# Designing a nanobody against acyl carrier protein

The target, acyl carrier protein: MFAIFSTFYKLTVSAGIGDFYRKEKNMSTIEERVKKIIVEQLGVKEDEVKNESSFVEDLGADSLDTVELVMALEEEFDTEIPDEEAEKITTVQSAIDYITANQ

The starting nanobody: DVQLVESGGGLVQPGGSLRLSCAASGDTSRIQLMGWYRQAPGKQRELVATIYNSGRLKYADSVKGRFTISRDNAKNTVYLQMNSLRPEDTAVYYCNALLRLGPTKYERYWGQGTLVTVSS

Backbone model:
């Protein structure tokens, strides 16, 4: 009994239970999920992504990147973003705001 | 619309290599980019690599230096050369294409996926 419990407890701690807790906390917020998508789709570093960052002007996105980004947001949040609303999603904060308002 | 058919998946040992292919058919003249996403069991689909009509390339950080995306325009086929494979590369790999249907209208198409298993 104690040997099995000790091994399980050691593996759980060694397998990064604190890392797992941090990852779940980060993955649970809209802001963190949006920023992860932006990092992935634009090929930028996480520390370059500020809430006020413009996709085109600050993060180097072209028109195809912004189309791809919007589609990735739709998939992540299981939503549809009408073209006229997608045109307004030009900054990290505007993406967060739209997703927050449409959950 | 287009149809995308992946091939080349399989079982490989860590450190091994595989080459995936994705053949596009149908309205291929509208394609603006093609690429690969992957989905591991219990995880969300993630970007792996993209090739643009311009020749621009994009890679996920986790695969840079190990994976190479390329294209044969005559065959409308995109390839993913995967080297130095690791167990964490185990996933279903999906080809995708982004088509331009109008001045501001785009649509993304997906293949059915090909399984890559990296295991000793």
């Amino acid at each position: 009994m104690f040997a099995i419990f000790s091994t399980f407890y050691k593996l759980t701690v060694s397998a990064g239970i604190g890392d797992f807790y941090r990852k779940e906390k980060n993955m649970s917020t809209i802001e963190e999920r949006v920023k992860k998508i932006i990092v992935e789709q634009l090929g930028v570093k996480e520390d370059e992504v500020k809430n006020e960052s413009s996709f085109v002007e600050d993060l180097g996105a072209d028109s195809l990147d912004t189309v791809e980004l919007v589609m990735a947001l739709e998939e992540e949040f299981d939503t549809e973003i009408p073209d006229e609303e997608a045109e307004k999603i030009t900054t990290v904060q505007s993406a967060i705001d739209y997703i927050t308002a449409n959950q | 619309d287009v149809q995308l058919v992946e091939s080349g998946g399989g079982l490989v040992q860590p450190g091994g290599s595989l080459r995936l292919s994705c053949a596009a058919s149908g309205d291929t003249s509208r394609i603006q980019l093609m690429g690969w996403y992957r989905q591991a069991p219990g995880k969300q689909r993630e970007l792996v690599a993209t090739i643009y009509n311009s020749g621009r390339l994009k890679y996920a950080d986790s695969v840079k230096g190990r994976f190479t995306i390329s294209r044969d325009n005559a065959k409308n086929t995109v390839y993913l050369q995967m080297n130095s494979l690791r167990p964490e590369d185990t996933a279903v790999y999906y080809c995708n294409a982004l088509l331009r249907l109008g001045p501001t209208k785009y649509e993304r198409y997906w293949g059915q996926g090909t399984l890559v298993t990296v295991s000793s």

The site is mostly helical, with the target's hydrophobic Leu64, Val67 and Met71 lying among acidic residues such as Asp62, Asp65 and Glu68. The nanobody meets it with its three binding loops, CDR1 to CDR3, and part of its framework. Numbering is sequential along each chain, with no antibody scheme applied.

All structures and binding changes here are computed by a model, not measured. Each trial mutates the best design so far, called the baseline, and is compared with it.

## Around the target's Leu64 and Glu68

What happens on mutating leucine 33 to arginine in CDR1?

Result: Predicted affinity decreases sharply. Leu33 rests against the target's Glu68, so a positive charge might seem suitable, but the variant has no reliable pose. Arginine may simply be too long here.

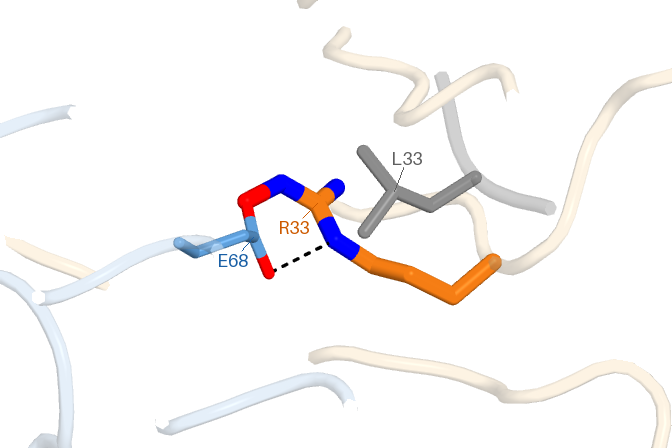
Leucine 33 to arginine beside the target's Glu68, with the old side chain gray, the new one orange and target residues blue. In every panel, a dashed line is a polar contact in that particular model; the text counts only contacts that most of the models share.

How does tyrosine 52 to valine, in CDR2, fare?

Result: It ranks far lower. Tyr52 touches the target's Leu64 and hydrogen-bonds to Asp65 and Glu68. Valine's side chain cannot make those bonds, which may be why the model cannot place the binder confidently.

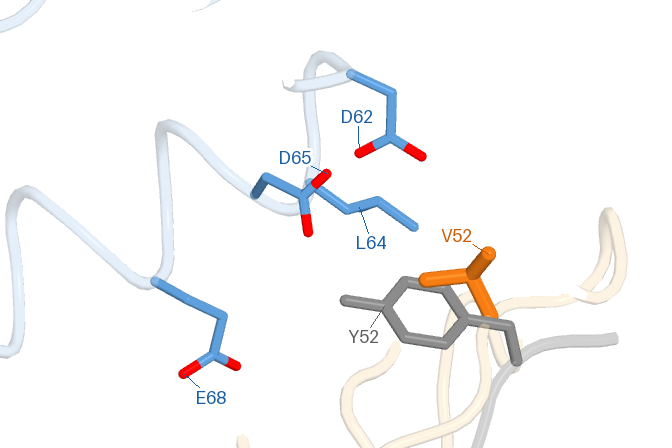
Tyrosine 52 to valine, with the target's Asp62, Leu64, Asp65 and Glu68.

What about glutamine 32 to leucine in CDR1?

Result: This is expected to hurt badly. Gln32 lies against the target's Leu64, yet offering that residue a hydrophobic partner leaves the pose uncertain. The contacts do not explain why.

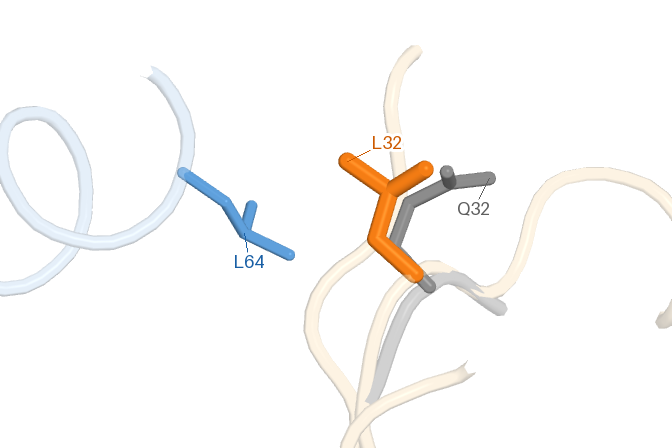
Glutamine 32 to leucine beside the target's Leu64.

What comes of pairing leucine 33 to isoleucine with leucine 98 to proline in CDR3?

Result: Predicted affinity decreases greatly, and no dependable pose emerges. Leu33 meets the target's Glu68, while Leu98 covers Val67 and Met71. Proline could distort the backbone and isoleucine could pack differently, but their effects cannot be separated.

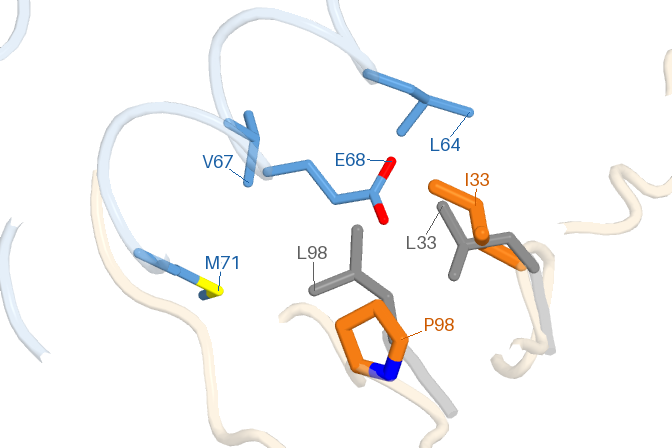
Leucine 98 to proline and leucine 33 to isoleucine, overlaid on the earlier pose by the target's Leu64, Val67, Glu68 and Met71.

Does tyrosine 52 to glutamine help or hurt?

Result: It is expected to hurt greatly, and the binder's placement is unresolved. Glutamine can donate hydrogen bonds, but perhaps lacks the reach and shape that let tyrosine span the target's Leu64, Asp65 and Glu68.

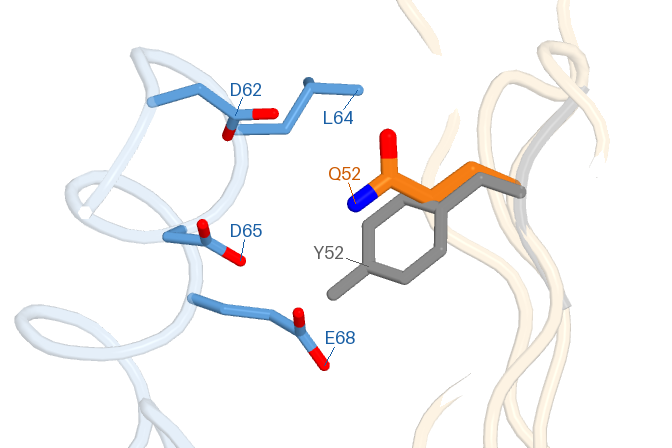
Tyrosine 52 to glutamine, overlaid on the earlier pose by the target's Asp62, Leu64, Asp65 and Glu68.

## The loops across the helical face

What follows from tyrosine 106 to phenylalanine with glutamate 107 to arginine, both in CDR3?

Result: Predicted affinity increases, and this becomes the baseline. Phe106 keeps the ring's contacts with the target's Leu64 and Val67, while position 107 only grazes Met71 before and after. Shedding a hydroxyl beside hydrophobic residues may help, as may reversing a negative charge near an acidic target, but neither is tested alone.

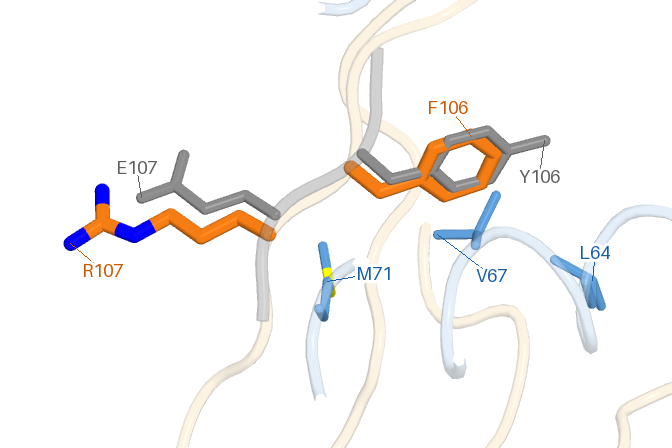
Tyrosine 106 to phenylalanine and glutamate 107 to arginine, with the target's Leu64, Val67 and Met71.

How do glutamine 32 to glutamate, tyrosine 52 to arginine and lysine 105 to leucine, one in each loop, fare together?

Result: The design ranks higher, and all three carry forward. Arg52 still touches the target's Leu64 and forms salt bridges with Asp62, Asp65 and Glu68, a natural match for its positive charge. Leu105 lies against the target's Asp83 and Glu87, where lysine had no lasting contact, while Glu32 only brushes Leu64.

The pose also shifts. The framework leaves the target's Glu40, and the binder's Tyr37, Leu98 and Arg100 reach Met71, Leu64 and Ser63, respectively. This trial alone cannot divide the credit.

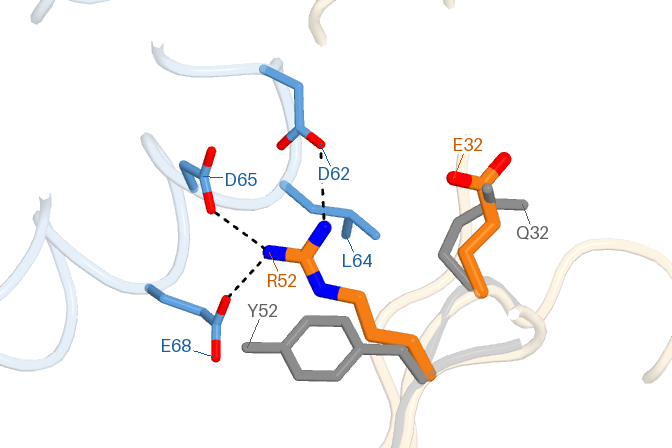
Tyrosine 52 to arginine and glutamine 32 to glutamate by the target's Asp62, Leu64, Asp65 and Glu68, with the old binder overlaid on the new pose.

What about arginine 52 to leucine together with threonine 104 to isoleucine in CDR3?

Result: The pair is expected to reduce affinity greatly, and yields no trustworthy pose. These hydrophobic side chains can reproduce neither Arg52's salt bridges nor Thr104's hydrogen bond to the target's Glu87. Either loss could matter.

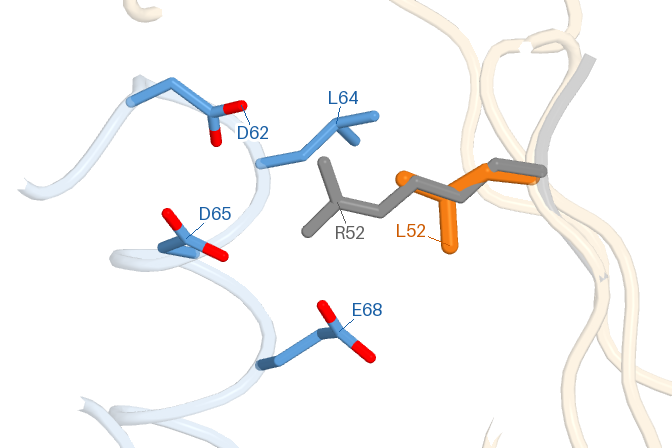
Arginine 52 to leucine, overlaid on the earlier pose by the target's Asp62, Leu64, Asp65 and Glu68.

Where does leucine 33 to methionine rank?

Result: About level, so the baseline stays. Methionine keeps the contact with the target's Glu68, but binder positions 33 and 98 both lose Leu64. A new hydrogen bond from the binder's Thr50 to Glu68 may compensate.

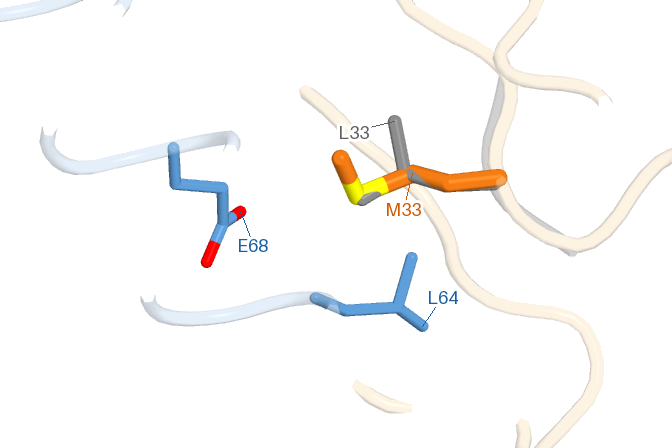
Leucine 33 to methionine, with the target's Leu64 and Glu68.

## CDR3, CDR2 and the acidic patches

What is the effect of phenylalanine 106 to glycine with arginine 108 to tyrosine in CDR3?

Result: Predicted affinity decreases steeply. Glycine has no ring to cover the target's Ser63, Leu64 and Val67. In a shifted pose, Tyr108 still meets the target's Met71 and hydrogen-bonds to Glu68, but the salt bridges to Glu74 and Asp83 are gone. Both lost packing and lost charge plausibly contribute.

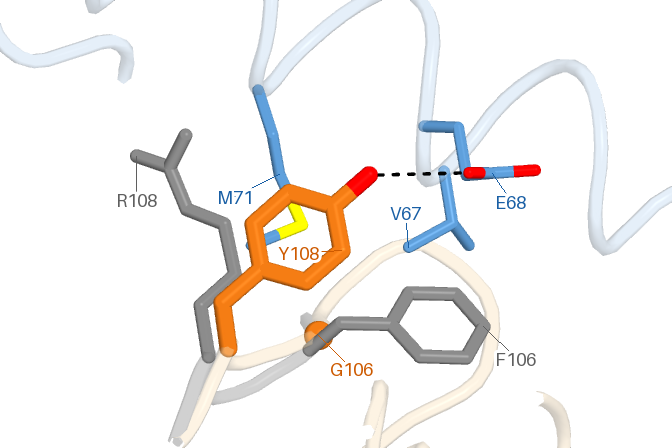
Arginine 108 to tyrosine and phenylalanine 106 to glycine by the target's Val67, Glu68 and Met71, with the old binder overlaid on the new pose.

And arginine 108 to lysine alone?

Result: This is expected to enhance affinity and joins the baseline. Lysine keeps the packing against the target's Met71 and the bridges to Glu74 and Asp83, though hydrogen bonds to Ile81 and Asp83 disappear. The binder's Leu105 also reaches Glu84. A smaller charged tip may let the loop settle more comfortably.

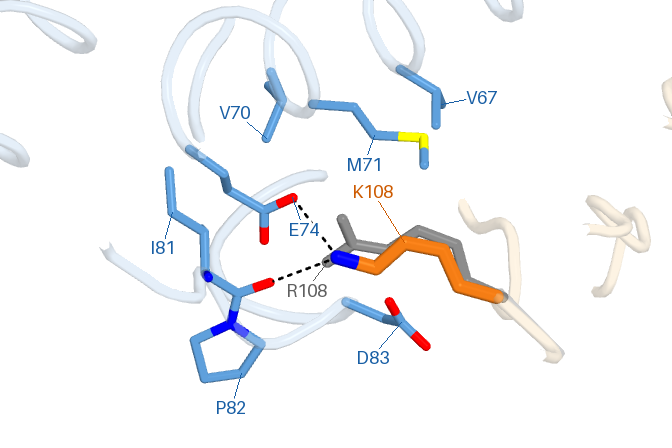
Arginine 108 to lysine, with target residues including Met71, Glu74, Ile81 and Asp83.

What happens on reverting arginine 52 to tyrosine?

Result: The design ranks far lower. Tyrosine engages only the target's Glu68, whereas arginine also reaches Asp62, Leu64 and Asp65. The binder's Arg56 loses its bridge to Asp65 too. This single mutation isolates Arg52's value in this baseline, probably as a counter-charge to the clustered acids.

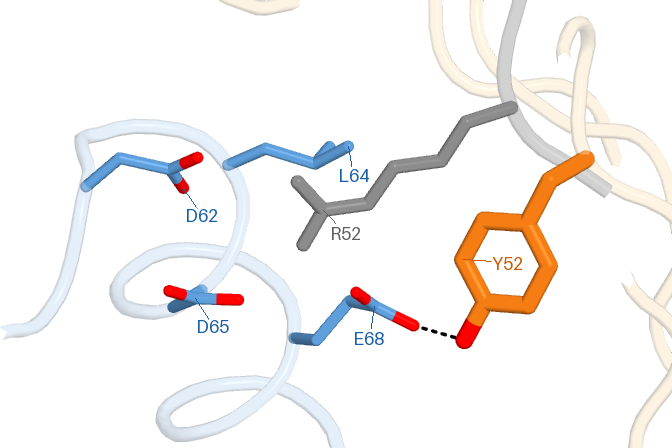
Arginine 52 to tyrosine, with the target's Asp62, Leu64, Asp65 and Glu68.

What if arginine 52 to tyrosine comes with phenylalanine 106 to tyrosine and lysine 108 to arginine?

Result: Predicted affinity again decreases greatly. The pose shifts, and Tyr52 recovers its starting contacts in place of the salt bridges. Arg108 pairs with the target's Glu68 instead of Glu74 and Asp83, and the binder's Leu98 leaves Leu64 and Val67. Restoring old contacts apparently does not repay these losses.

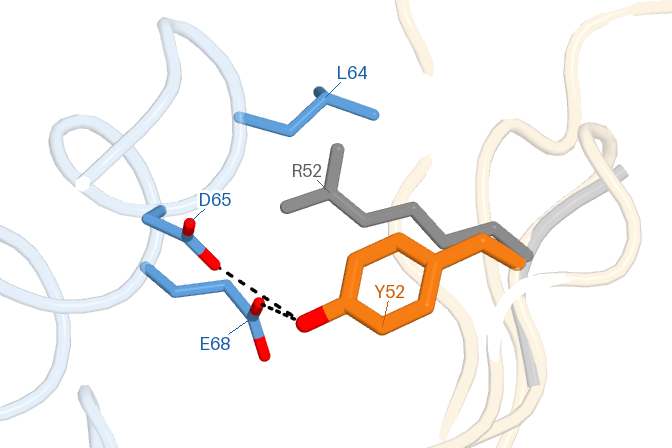
Arginine 52 to tyrosine by the target's Leu64, Asp65 and Glu68, with the old binder overlaid on the new pose.

## From the target's Ser63 to Glu87

How does leucine 98 to glutamine with leucine 105 to lysine compare?

Result: It ranks far lower, with no convincing pose. Leu98 covers the target's Leu64, Val67 and Met71, a surface likely to suit glutamine poorly. Leu105 lies along the target's Asp83, Glu84 and Glu87, where lysine looks reasonable, but its own effect cannot be read from this pair.

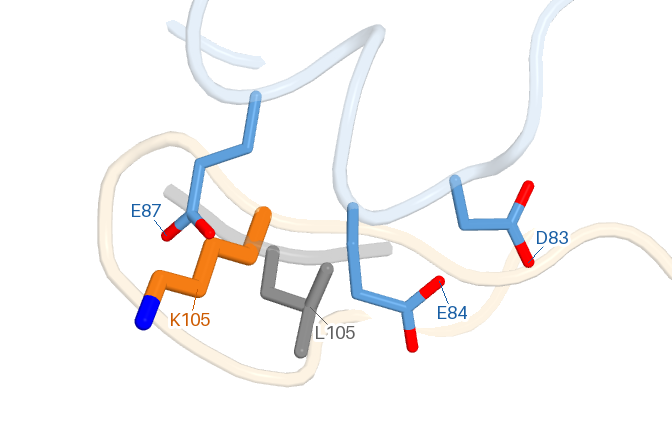
Leucine 105 to lysine, overlaid on the earlier pose by the target's Asp83, Glu84 and Glu87.

What do arginine 56 to lysine in CDR2, leucine 98 to methionine and phenylalanine 106 to leucine do together?

Result: They are expected to reduce affinity substantially. Lys56 fails to keep the salt bridge to the target's Asp65, and Met98 misses Met71. Leu106 retains the ring's partners, but the binder's Leu105 slips off Asp83 and Glu84. Preserving chemical class need not preserve fit.

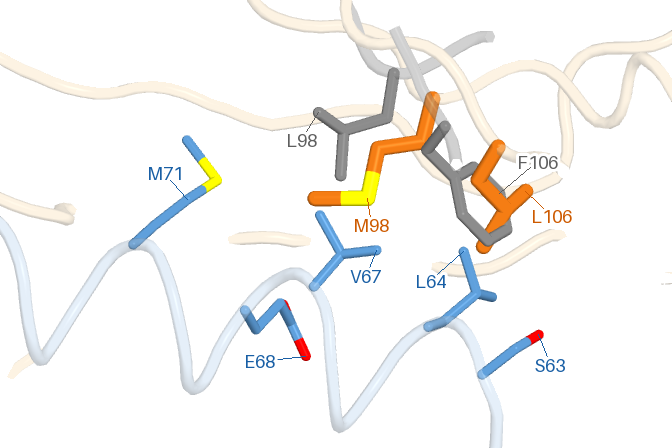
Phenylalanine 106 to leucine and leucine 98 to methionine, with the target's Ser63, Leu64, Val67, Glu68 and Met71.

What about asparagine 96 to valine, at the base of CDR3?

Result: Predicted affinity decreases sharply. Both residues merely skim the target's Met71, so direct contacts explain little. The binder's Lys108 loses its bridge to Asp83, suggesting that Asn96 helps position the loop.

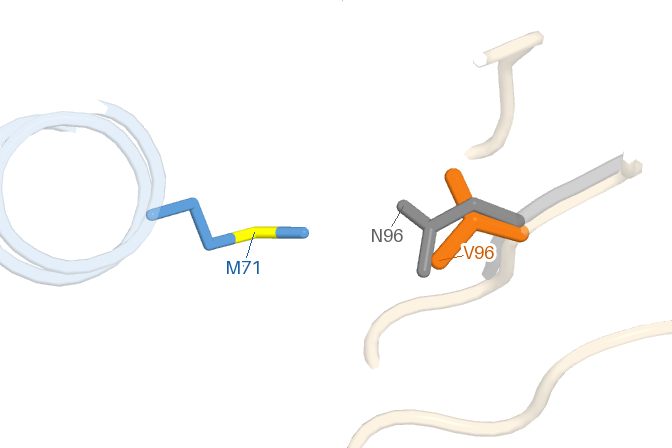
Asparagine 96 to valine beside the target's Met71.

How does the design respond to arginine 56 to lysine, threonine 104 to isoleucine and arginine 107 to proline?

Result: It ranks much lower. Each mutation removes a polar link to the target: Arg56's salt bridge to Asp65, Thr104's hydrogen bond to Glu87, and the bridge Arg107 now makes to Asp83. Proline may also bend the loop, and no single cause can be picked out.

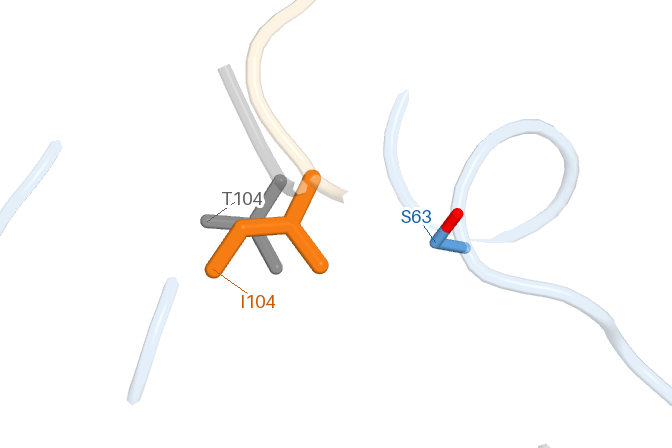
Threonine 104 to isoleucine by the target's Ser63, with the old binder overlaid on the new pose.

Does phenylalanine 106 to tryptophan help or hurt?

Result: It is expected to hurt considerably. Tryptophan keeps the packing and adds a hydrogen bond to the target's Ser63, but the binder's Arg100 and Thr104 lose theirs to Ser63 and Glu87. The larger ring may displace its neighbours.

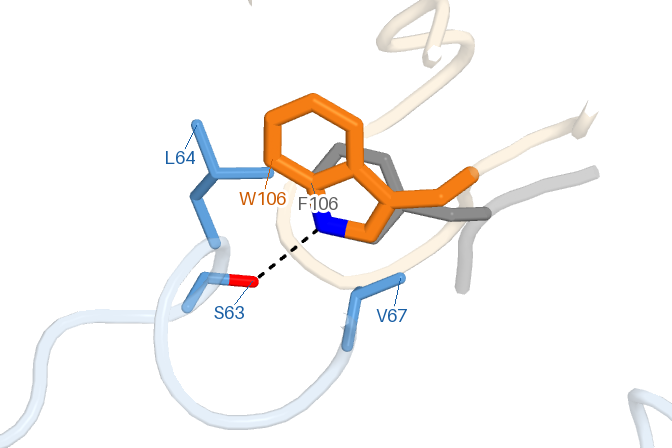
Phenylalanine 106 to tryptophan, with the target's Ser63, Leu64 and Val67.

What does arginine 107 to tyrosine do?

Result: Predicted affinity decreases greatly. The salt bridge to the target's Asp83 vanishes, and tyrosine finds no stable partner. The binder's Leu105 also loses Asp83, and Thr104 its hydrogen bond to Glu87, so the positive charge may anchor this stretch of loop.

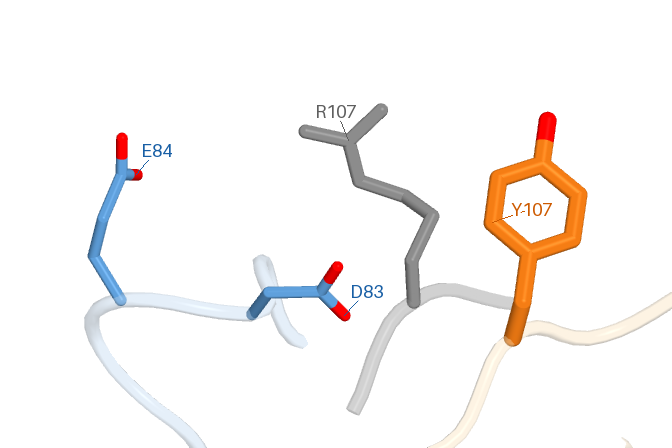
Arginine 107 to tyrosine, with the target's Asp83 and Glu84.

## The whole interface

The best design overall: DVQLVESGGGLVQPGGSLRLSCAASGDTSRIELMGWYRQAPGKQRELVATIRNSGRLKYADSVKGRFTISRDNAKNTVYLQMNSLRPEDTAVYYCNALLRLGPTLFRKYWGQGTLVTVSS

It ranks far higher than the start and has a confidently predicted interface. It carries glutamine 32 to glutamate, tyrosine 52 to arginine, lysine 105 to leucine, tyrosine 106 to phenylalanine, glutamate 107 to arginine and arginine 108 to lysine.

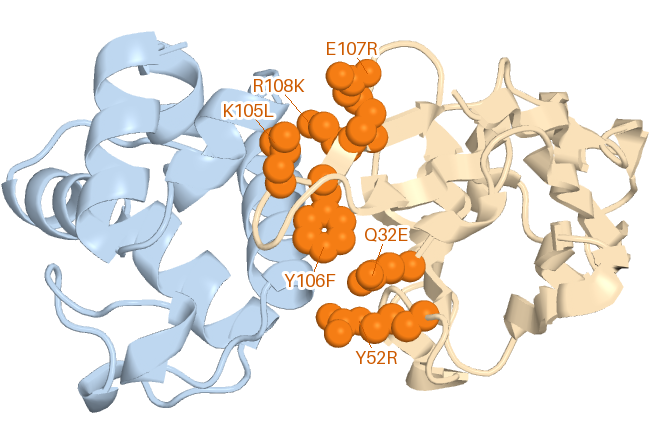
The final complex, with the target pale blue, the binder pale orange and side chains that differ from the start as orange spheres.

The predictions favor hydrophobic packing flanked by positive charge. The binder's Leu98 and Phe106 together cover the target's Leu64, Val67 and Met71. On one side, the binder's Arg52, supported by Arg56 and Lys58, meets Asp62, Asp65 and Glu68. On the other, its Arg107 pairs with Asp83 and its Lys108 with Glu74 and Asp83, while Thr104 and Leu105 extend the interface to Glu87. Single mutations support arginine at 52 and 107, lysine over arginine at 108, phenylalanine over tryptophan at 106, and leucine or methionine at 33.

The predictions disfavor neutral replacements for the arginines at 52 and 107, valine at 96, and the combinations that replace Leu98 or remove the ring at 106. Nor do they reward charge everywhere, as arginine at 33 shows: it appears to help where the side chain can reach the target's acids without disturbing the packing between them.